Designing a minibinder against a DUF469 family protein

A tryptophan sits on a helix in this site, with acidic side chains and prolines nearby. It belongs to our target, a DUF469 family protein from Microvirga. Every structure and binding outcome here is a computed prediction, and none comes from an experiment.

The target sequence: MNNEPCDRRSGKPLSEYVKIVADELPIDAVGLWQIVPQGRLGFGFEGEALTDFVRRCIAELLSRGAVPVVGGGESEHEWIVQRQYGSTPEEIIDNVVREWLANGARDEDPGGLWFALREYVWMPPG

The starting binder, 65 residues long: MKNFSSKENALLDKYKFWIGMFFEARGGSEEEAEDHYQEYYQEIESSDTLAEIRKKFVAAIERLQ

Predicted starting complex, target first:
């Protein structure tokens, strides 16, 4: 009776996946490079359905205390906060998704945007 | 021979999974995915930080492009 989409590999329902996407945050940050292909390849989403999936995953990550980050590059910091997306969850989601869509809704790579718990993040002023 | 912390092992397990996923998406075999993971794993040193392990993973994925 439940026609909820399921992950093609694991069979995991969409609602279950969204609830647990943030469970790895204590171990590692979670990047768009994981989220986008999970939606596209795992669930078979395209277009608006894919965008909705990406929004829901980001919302869950933010609700668990993660913030948008990039890798520290050659610096000694593991993660550097990305404040350009705004301060509220809705602002961050809207701006991250808008940027992703403006770049052609690509599968991101691990050199791009991640979400990490604040305890791992360098947060310079401004 | 390499000794990694529990957190480092969890990270390596995650990155092994994703190397497999990316390779499978390109039509690669399970054996080819394992070979690519082993190339990545050989580059990791016991003294590497979590950030360095991740940075080498980024490079490994870029090589698949």
């Amino acid at each position: 009776m439940n026609n909820e989409p399921c992950d093609r590999r694991s069979g995991k329902p969409l609602s279950e996946y969204v609830k647990i996407v943030a469970d790895e945050l204590p171990i590692d940050a979670v990047g768009l490079w994981q989220i986008v292909p999970q939606g596209r390849l795992g669930f078979g989403f395209e277009g608006e359905a894919l965008t909705d999936f990406v929004r829901r995953c980001i919302a869950e990550l933010l609700s668990r205390g993660a913030v948008p980050v990039v890798g520290g590059g050659e610096s000694e910091h593991e993660w550097i906060v990305q404040r350009q997306y705004g301060s509220t969850p809705e602002e961050i989601i809207d701006n991250v998704v808008r940027e992703w869509l403006a770049n052609g809704a690509r599968d991101e790579d691990p050199g791009g945007l991640w979400f990490a718990l604040r305890e791992y993040v360098w947060m310079p002023p401004g | 021979m390499k000794n990694f912390s529990s957190k480092e092992n969890a990270l390596l397990d995650k990155y092994k999974f994703w190397i497999g996923m990316f390779f499978e998406a390109r039509g690669g075999s399970e054996e080819e995915a394992e070979d690519h993971y082993q190339e990545y794993y050989q580059e990791i040193e016991s003294s590497d930080t979590l950030a360095e392990i991740r940075k080498k993973f980024v490079a490994a994925i870029e090589r698949l492009q």

The binder lays its first and third helices against the site around that tryptophan, Trp33. Each variant makes one or more swaps in the binder and is compared with the incumbent, the best design so far.

1. True or false: with Y15L+R54I+I61E, the binder is predicted to bind less well than the starting design? True, far less well, and no reliable pose emerges. Originally, Tyr15 hydrogen-bonds to target Asp28, Ile61 rests on target Pro110, and Arg54 lies against the target's Trp79 and Trp114 while bonding to its Glu78 backbone. The new side chains can make neither hydrogen bond and put a charge at a greasy contact, but we cannot divide the blame.

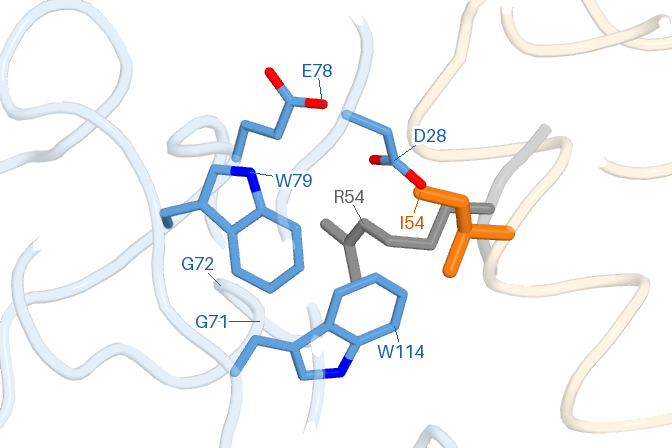
R54I, with the variant laid onto the earlier pose, shows the old side chain in gray, the new one in orange, and target residues including Asp28, Glu78, Trp79 and Trp114 in blue. Each close-up shows one of several predicted models, with close polar atoms joined by dashes; the discussion ignores those that don't recur across predictions.

2. Should the K14R variant be expected to bind worse than the incumbent? Yes, much worse. Lys14, on the first helix, forms salt bridges with the target's Glu24 and Asp28, hydrogen-bonds to its Gln34 and Ala29 backbone, and leans on its Trp33. Arginine keeps the charge, yet the complex cannot be placed with confidence. Its broad, flat tip probably fits poorly among partners that suit lysine's compact ammonium group.

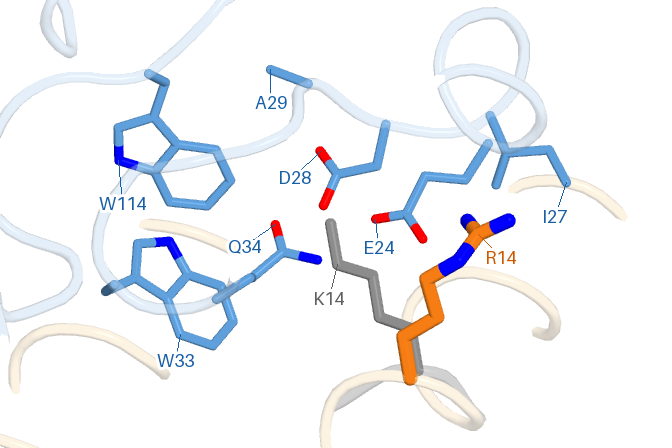
K14R, overlaid on the earlier pose, is shown with target Glu24, Asp28, Ala29, Trp33 and Gln34.

3. Does E8K give the binder better predicted affinity than the incumbent has? No, poorer affinity. Neither side chain at this first-helix position touches the target steadily. Elsewhere, binder Leu11 takes over from Lys7 against target Ile27, and binder Arg54 trades its bond to the target's Glu78 backbone for a salt bridge with Asp28. These exchanges offer no clear explanation.

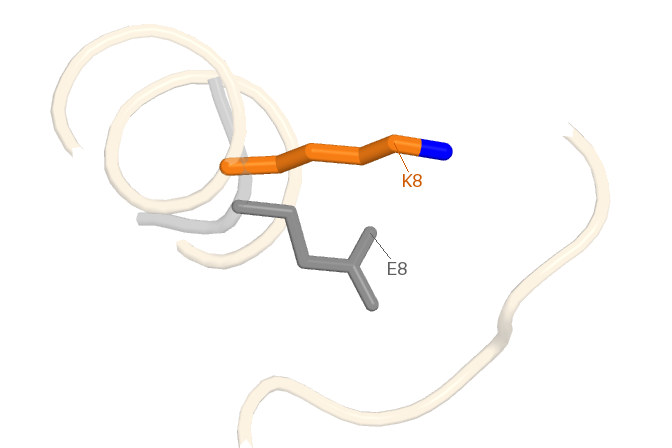
E8K is shown with no target residue close enough to draw.

4. What does K14E+F22L+K55R do to the modelled interaction? It loosens it greatly, leaving no trustworthy pose. Glutamate puts a negative charge where Lys14 bridged two target acids, which makes it the natural suspect. However, leucine also replaces the Phe22 ring that lay on target Trp33, and position 55 changes at the rim, near target Gly73 and Glu74, so no swap is tested alone.

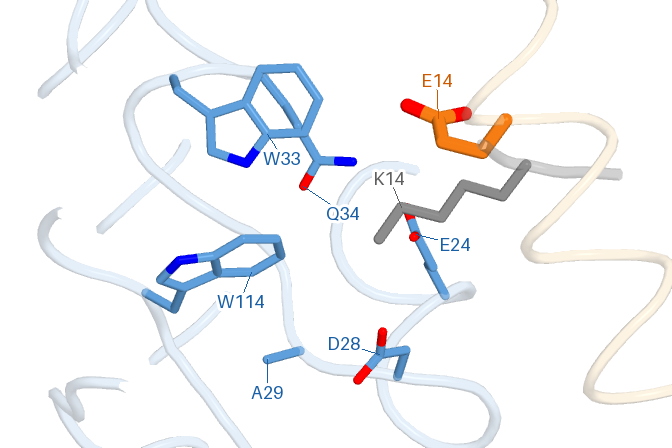
K14E is shown among target Glu24, Asp28, Ala29, Trp33 and Gln34.

5. Does Y15F+L50Y+F57M retain, exceed or fall short of the incumbent's predicted binding? It falls short. Without a hydroxyl, Phe15 cannot bond to target Asp28. Tyr50 supplies a new hydrogen bond to that acid and reaches target Trp79, while Met57 keeps the old contacts with target Trp33 and Pro110. But binder Lys14 sits less snugly against both target acids, and Leu11 leaves Asp28, so the replacement bond may not make up for the disturbance.

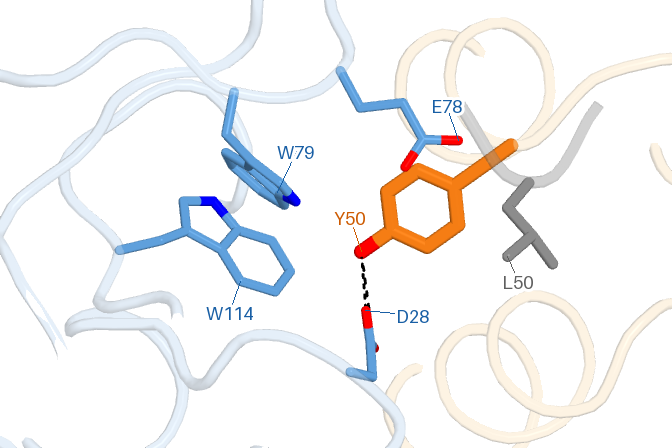
L50Y is shown beside target Asp28, Glu78, Trp79 and Trp114.

6. Does R26Y+K55R+E62R leave the modelled binding better or worse? Better, and this variant becomes the incumbent. On the third helix, Arg55 hydrogen-bonds to the backbone of target Gly73, which lysine only grazed. Arg62 forms a salt bridge with target Asp109, where glutamate had no steady partner and would have offered a like charge. Position 26 has no lasting contact before or after. The binder's Phe22, Ala25 and Arg54 also pick up target Pro37, Leu41 and Asp28, respectively. The new arginines are plausible contributors, though the gain belongs to the set.

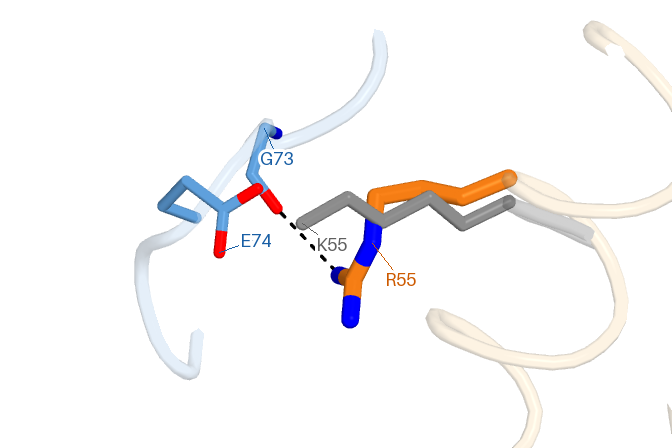
K55R is shown next to target Gly73 and Glu74.

7. True or false: Y15L lowers the predicted binding? True, it binds less well. Tyr15 donated a hydrogen bond to target Asp28, whereas the shorter, nonpolar leucine makes no stable contact. Binder Leu11 also slips off Asp28, despite some new contacts elsewhere. Both variants with a modelled pose and no hydroxyl here have now fared worse, suggesting that this bond helps seat the first helix.

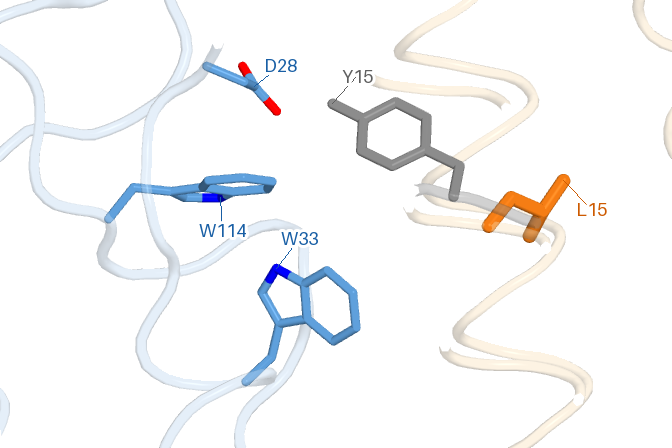
Y15L is shown near target Asp28, Trp33 and Trp114.

8. Should we expect A25E+R54E+V58L to bind worse than the incumbent? Yes, far worse, with no dependable pose. In the incumbent, Arg54 pairs with both Asp28 and Glu78 of the target, so glutamate would probably be repelled there. The variant also puts a charge where Ala25 met target Leu41 and adds bulk where Val58 met target Pro110 and Gly111. Any of these could contribute.

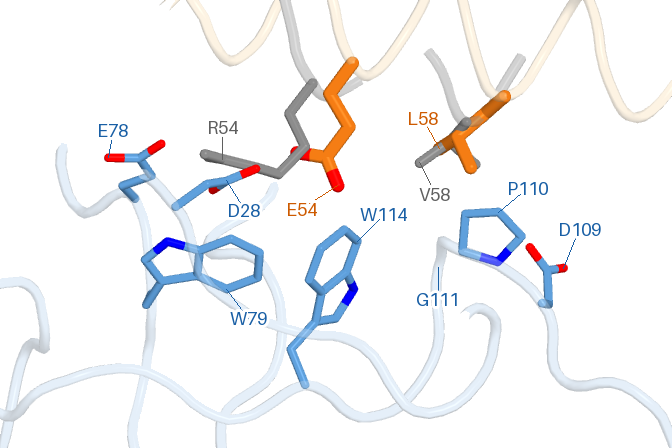
R54E and V58L are shown with target Asp28, Glu78, Trp79, Pro110, Gly111 and Trp114.

9. Does K14V+G20H+F57N improve the computed affinity? No, it is much poorer, and the binder's placement becomes uncertain. Valine cannot reproduce the polar network of Lys14, and asparagine is a small, polar substitute for the Phe57 ring against target Trp33 and Pro110. Gly20 only brushed target Arg9. The first two losses seem likelier causes, but the swaps cannot be separated.

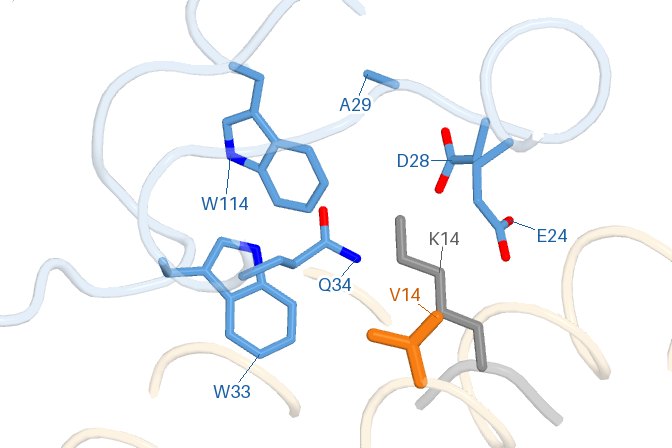
K14V is shown with target Glu24, Asp28, Ala29, Trp33 and Gln34.

10. What is F57L predicted to do to the interaction? It loosens it a great deal. Leucine still touches target Trp33 and Pro110, so the local contacts alone don't explain the drop. The first helix changes its grip, though: binder Lys14 loses packing against target Asp28 and Trp33, while Trp18, Met21 and Phe22 find additional partners. Perhaps the flat phenyl ring fills the space between tryptophan and proline in a way that holds the rest in register.

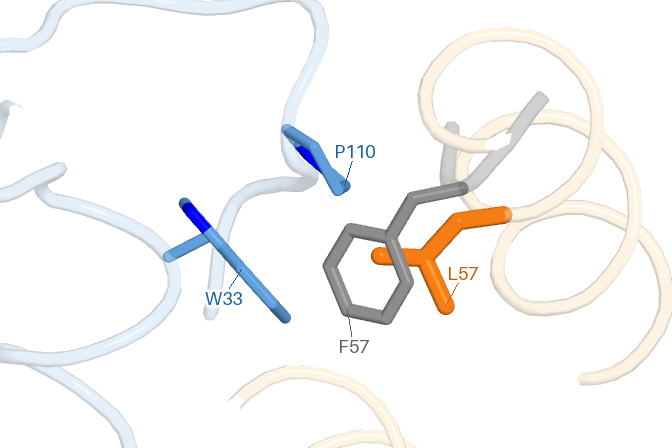
F57L is shown against target Trp33 and Pro110.

11. Does R62N match, surpass or trail the incumbent in predicted binding? It trails. Arg62 made a salt bridge with target Asp109, and the short, neutral asparagine hardly reaches that residue. With no other contact gained or lost, this is good evidence that a long, positive side chain helps at this end of the third helix.

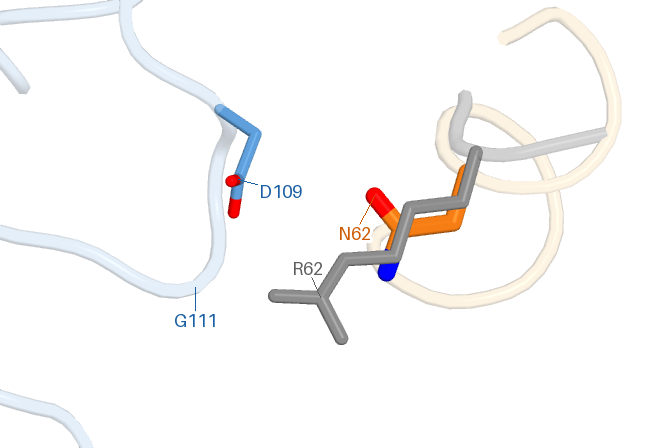
R62N is shown near target Asp109 and Gly111.

12. Is the binder expected to do better or worse with K14Y? Far worse, and no convincing pose is found. Tyrosine can donate a hydrogen bond, but it cannot balance the charges of target Glu24 and Asp28 as lysine did. Its rigid ring is probably also awkward in this crowded spot.

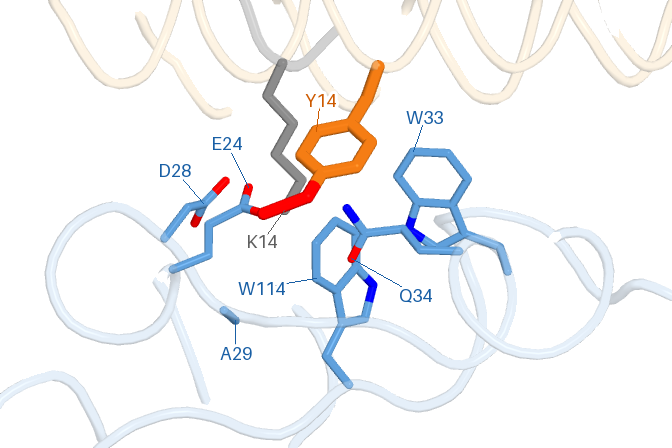
K14Y is shown amid target Glu24, Asp28, Ala29, Trp33 and Gln34.

13. True or false: with K14R+F57V+I61M, predicted binding drops below the incumbent's? True, far below, and the binder shifts on the target. Arg14 keeps target Glu24, Trp33 and Gln34, but loses the Asp28 salt bridge and the Ala29 backbone bond. Val57 touches only target Pro110, giving up Trp33, while Met61 moves from Pro110 to Trp33 and Asp109. The incomplete network fits the idea that arginine is the wrong shape for position 14, although its companions may also do harm.

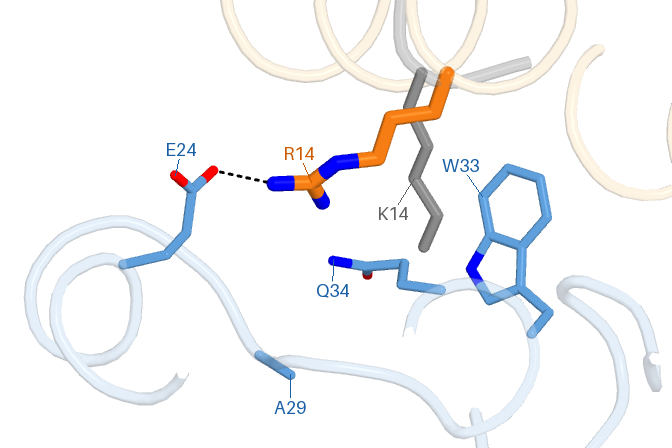
K14R, with the old binder laid onto the new pose, is shown beside target Glu24, Ala29, Trp33 and Gln34.

14. Is the F17L variant likely to bind worse, according to the modelling? No, about the same, and the incumbent stays. Phe17, on the first helix, only skimmed target Arg9, and leucine has no consistent contact. This ring apparently adds little to the interface.

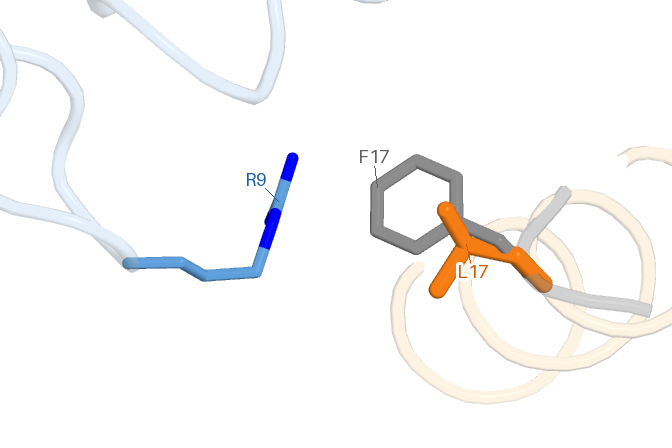
F17L is shown near target Arg9.

15. Does K14L raise the predicted affinity? No, it is far poorer, without a credible pose. Leucine might imitate the hydrocarbon stretch of lysine that lay on target Trp33, but it offers nothing to the target's Glu24, Asp28, Gln34 or Ala29 backbone. Together with the arginine and tyrosine results, this suggests that both charge and shape matter here.

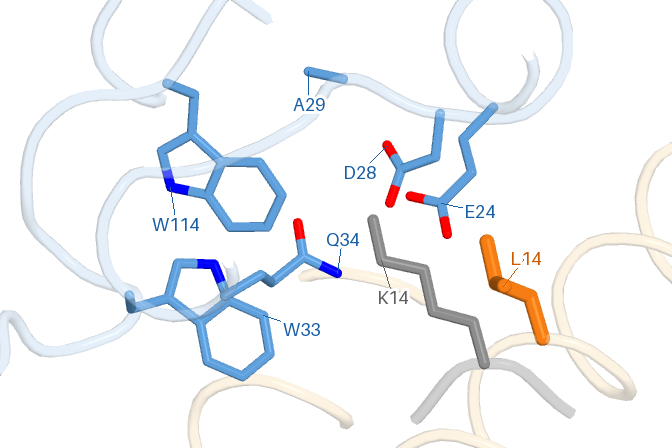
K14L is shown with target Glu24, Asp28, Ala29, Trp33 and Gln34.

16. How does R54E+R55H+F57W affect the computed interaction? It weakens it severely, and the pose is no longer well defined. Glu54 reverses the charge facing target Asp28 and Glu78, His55 may be too short for arginine's bond to the target Gly73 backbone, and Trp57 may crowd target Trp33 and Pro110. Each is a possible cause, and none is isolated.

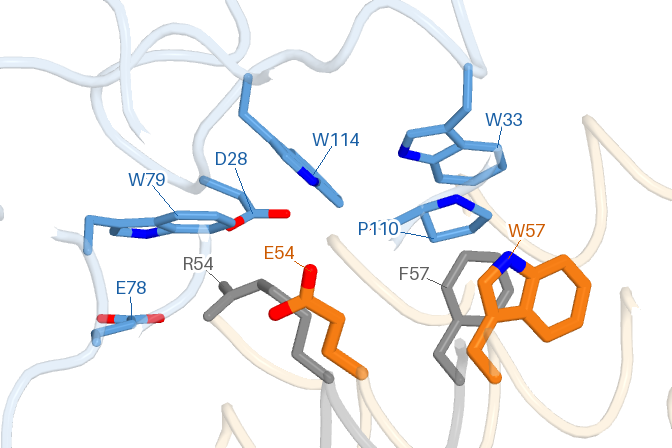
R54E and F57W are shown with target Asp28, Trp33, Glu78, Trp79, Pro110 and Trp114.

17. Does V58T retain, exceed or fall short of the incumbent's modelled binding? It exceeds it and takes over as incumbent. Valine touched target Pro110 and Gly111, while threonine keeps only Pro110, and binder Ala10 also lets go of target Ile27. No new bond appears, so the contacts don't account for the gain. A hydroxyl on a side chain of similar size may simply be more comfortable beside this loop.

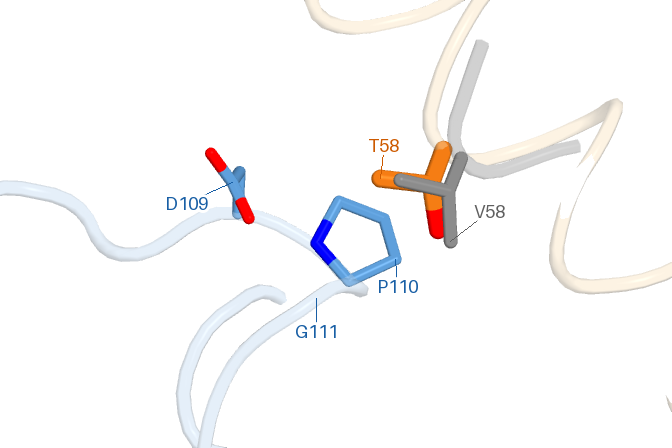
V58T is shown beside target Asp109, Pro110 and Gly111.

18. Does M21V+F22Y+A51I make the predicted binding better or worse? Much worse, so the incumbent stays. Val21 touches target Arg9 as methionine did. Tyr22 keeps target Pro37, reaches Asp107 and bonds to the Trp33 backbone, but gives up phenylalanine's packing on Trp33. Ile51 just grazes target Gly73 and Ser75, where alanine had no steady contact. The lost ring packing may matter, as may two β-branched residues, which helices tend to disfavor.

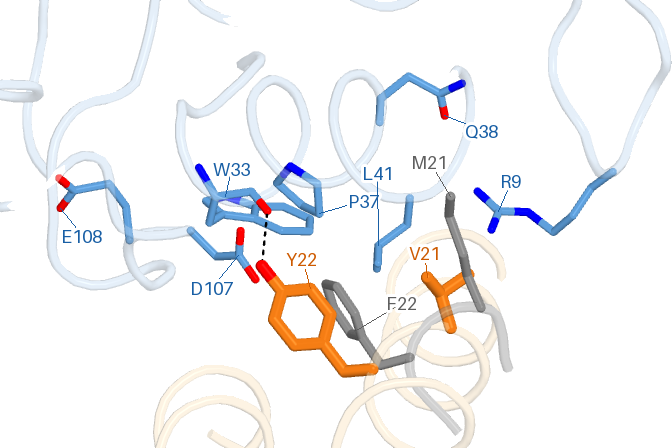
F22Y and M21V are shown with target Arg9, Trp33, Pro37, Gln38, Leu41 and Asp107.

The best design overall comes from variant 17 and carries R26Y+K55R+V58T+E62R. It is predicted to bind better than the start, with a confidently modelled interface.

Its sequence: MKNFSSKENALLDKYKFWIGMFFEAYGGSEEEAEDHYQEYYQEIESSDTLAEIRRKFTAAIRRLQ

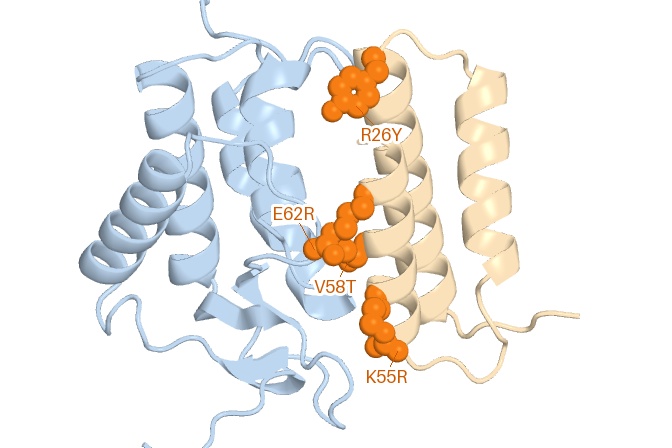
The final complex is shown with the target in pale blue, the binder in pale orange, and the side chains that differ from the start as orange spheres.

So what does this target want? The predictions favor a binder that answers its acids with well-fitted partners. Lysine at binder position 14 is the clearest case, bridging target Glu24 and Asp28, and every variant that replaces it fares far worse. They also favor tyrosine at 15 for the hydrogen bond to target Asp28 and arginine at 62 for target Asp109. Arg54, which meets the target's Asp28, Glu78, Trp79 and Trp114, and Arg55, which bonds to its Gly73 backbone, look worth keeping, though they were only changed alongside other swaps.

Around target Trp33 and Pro110, the predictions favor phenylalanine at binder position 57, with Trp18, Phe22 and Ile61 completing the packing and threonine preferred to valine at 58. Position 17 tolerates leucine. They argue against putting acids opposite the target's acids, against lysine at 8, and against trusting conservative swaps at the center of the interface, where both lysine to arginine at 14 and phenylalanine to leucine at 57 are predicted to cost a great deal.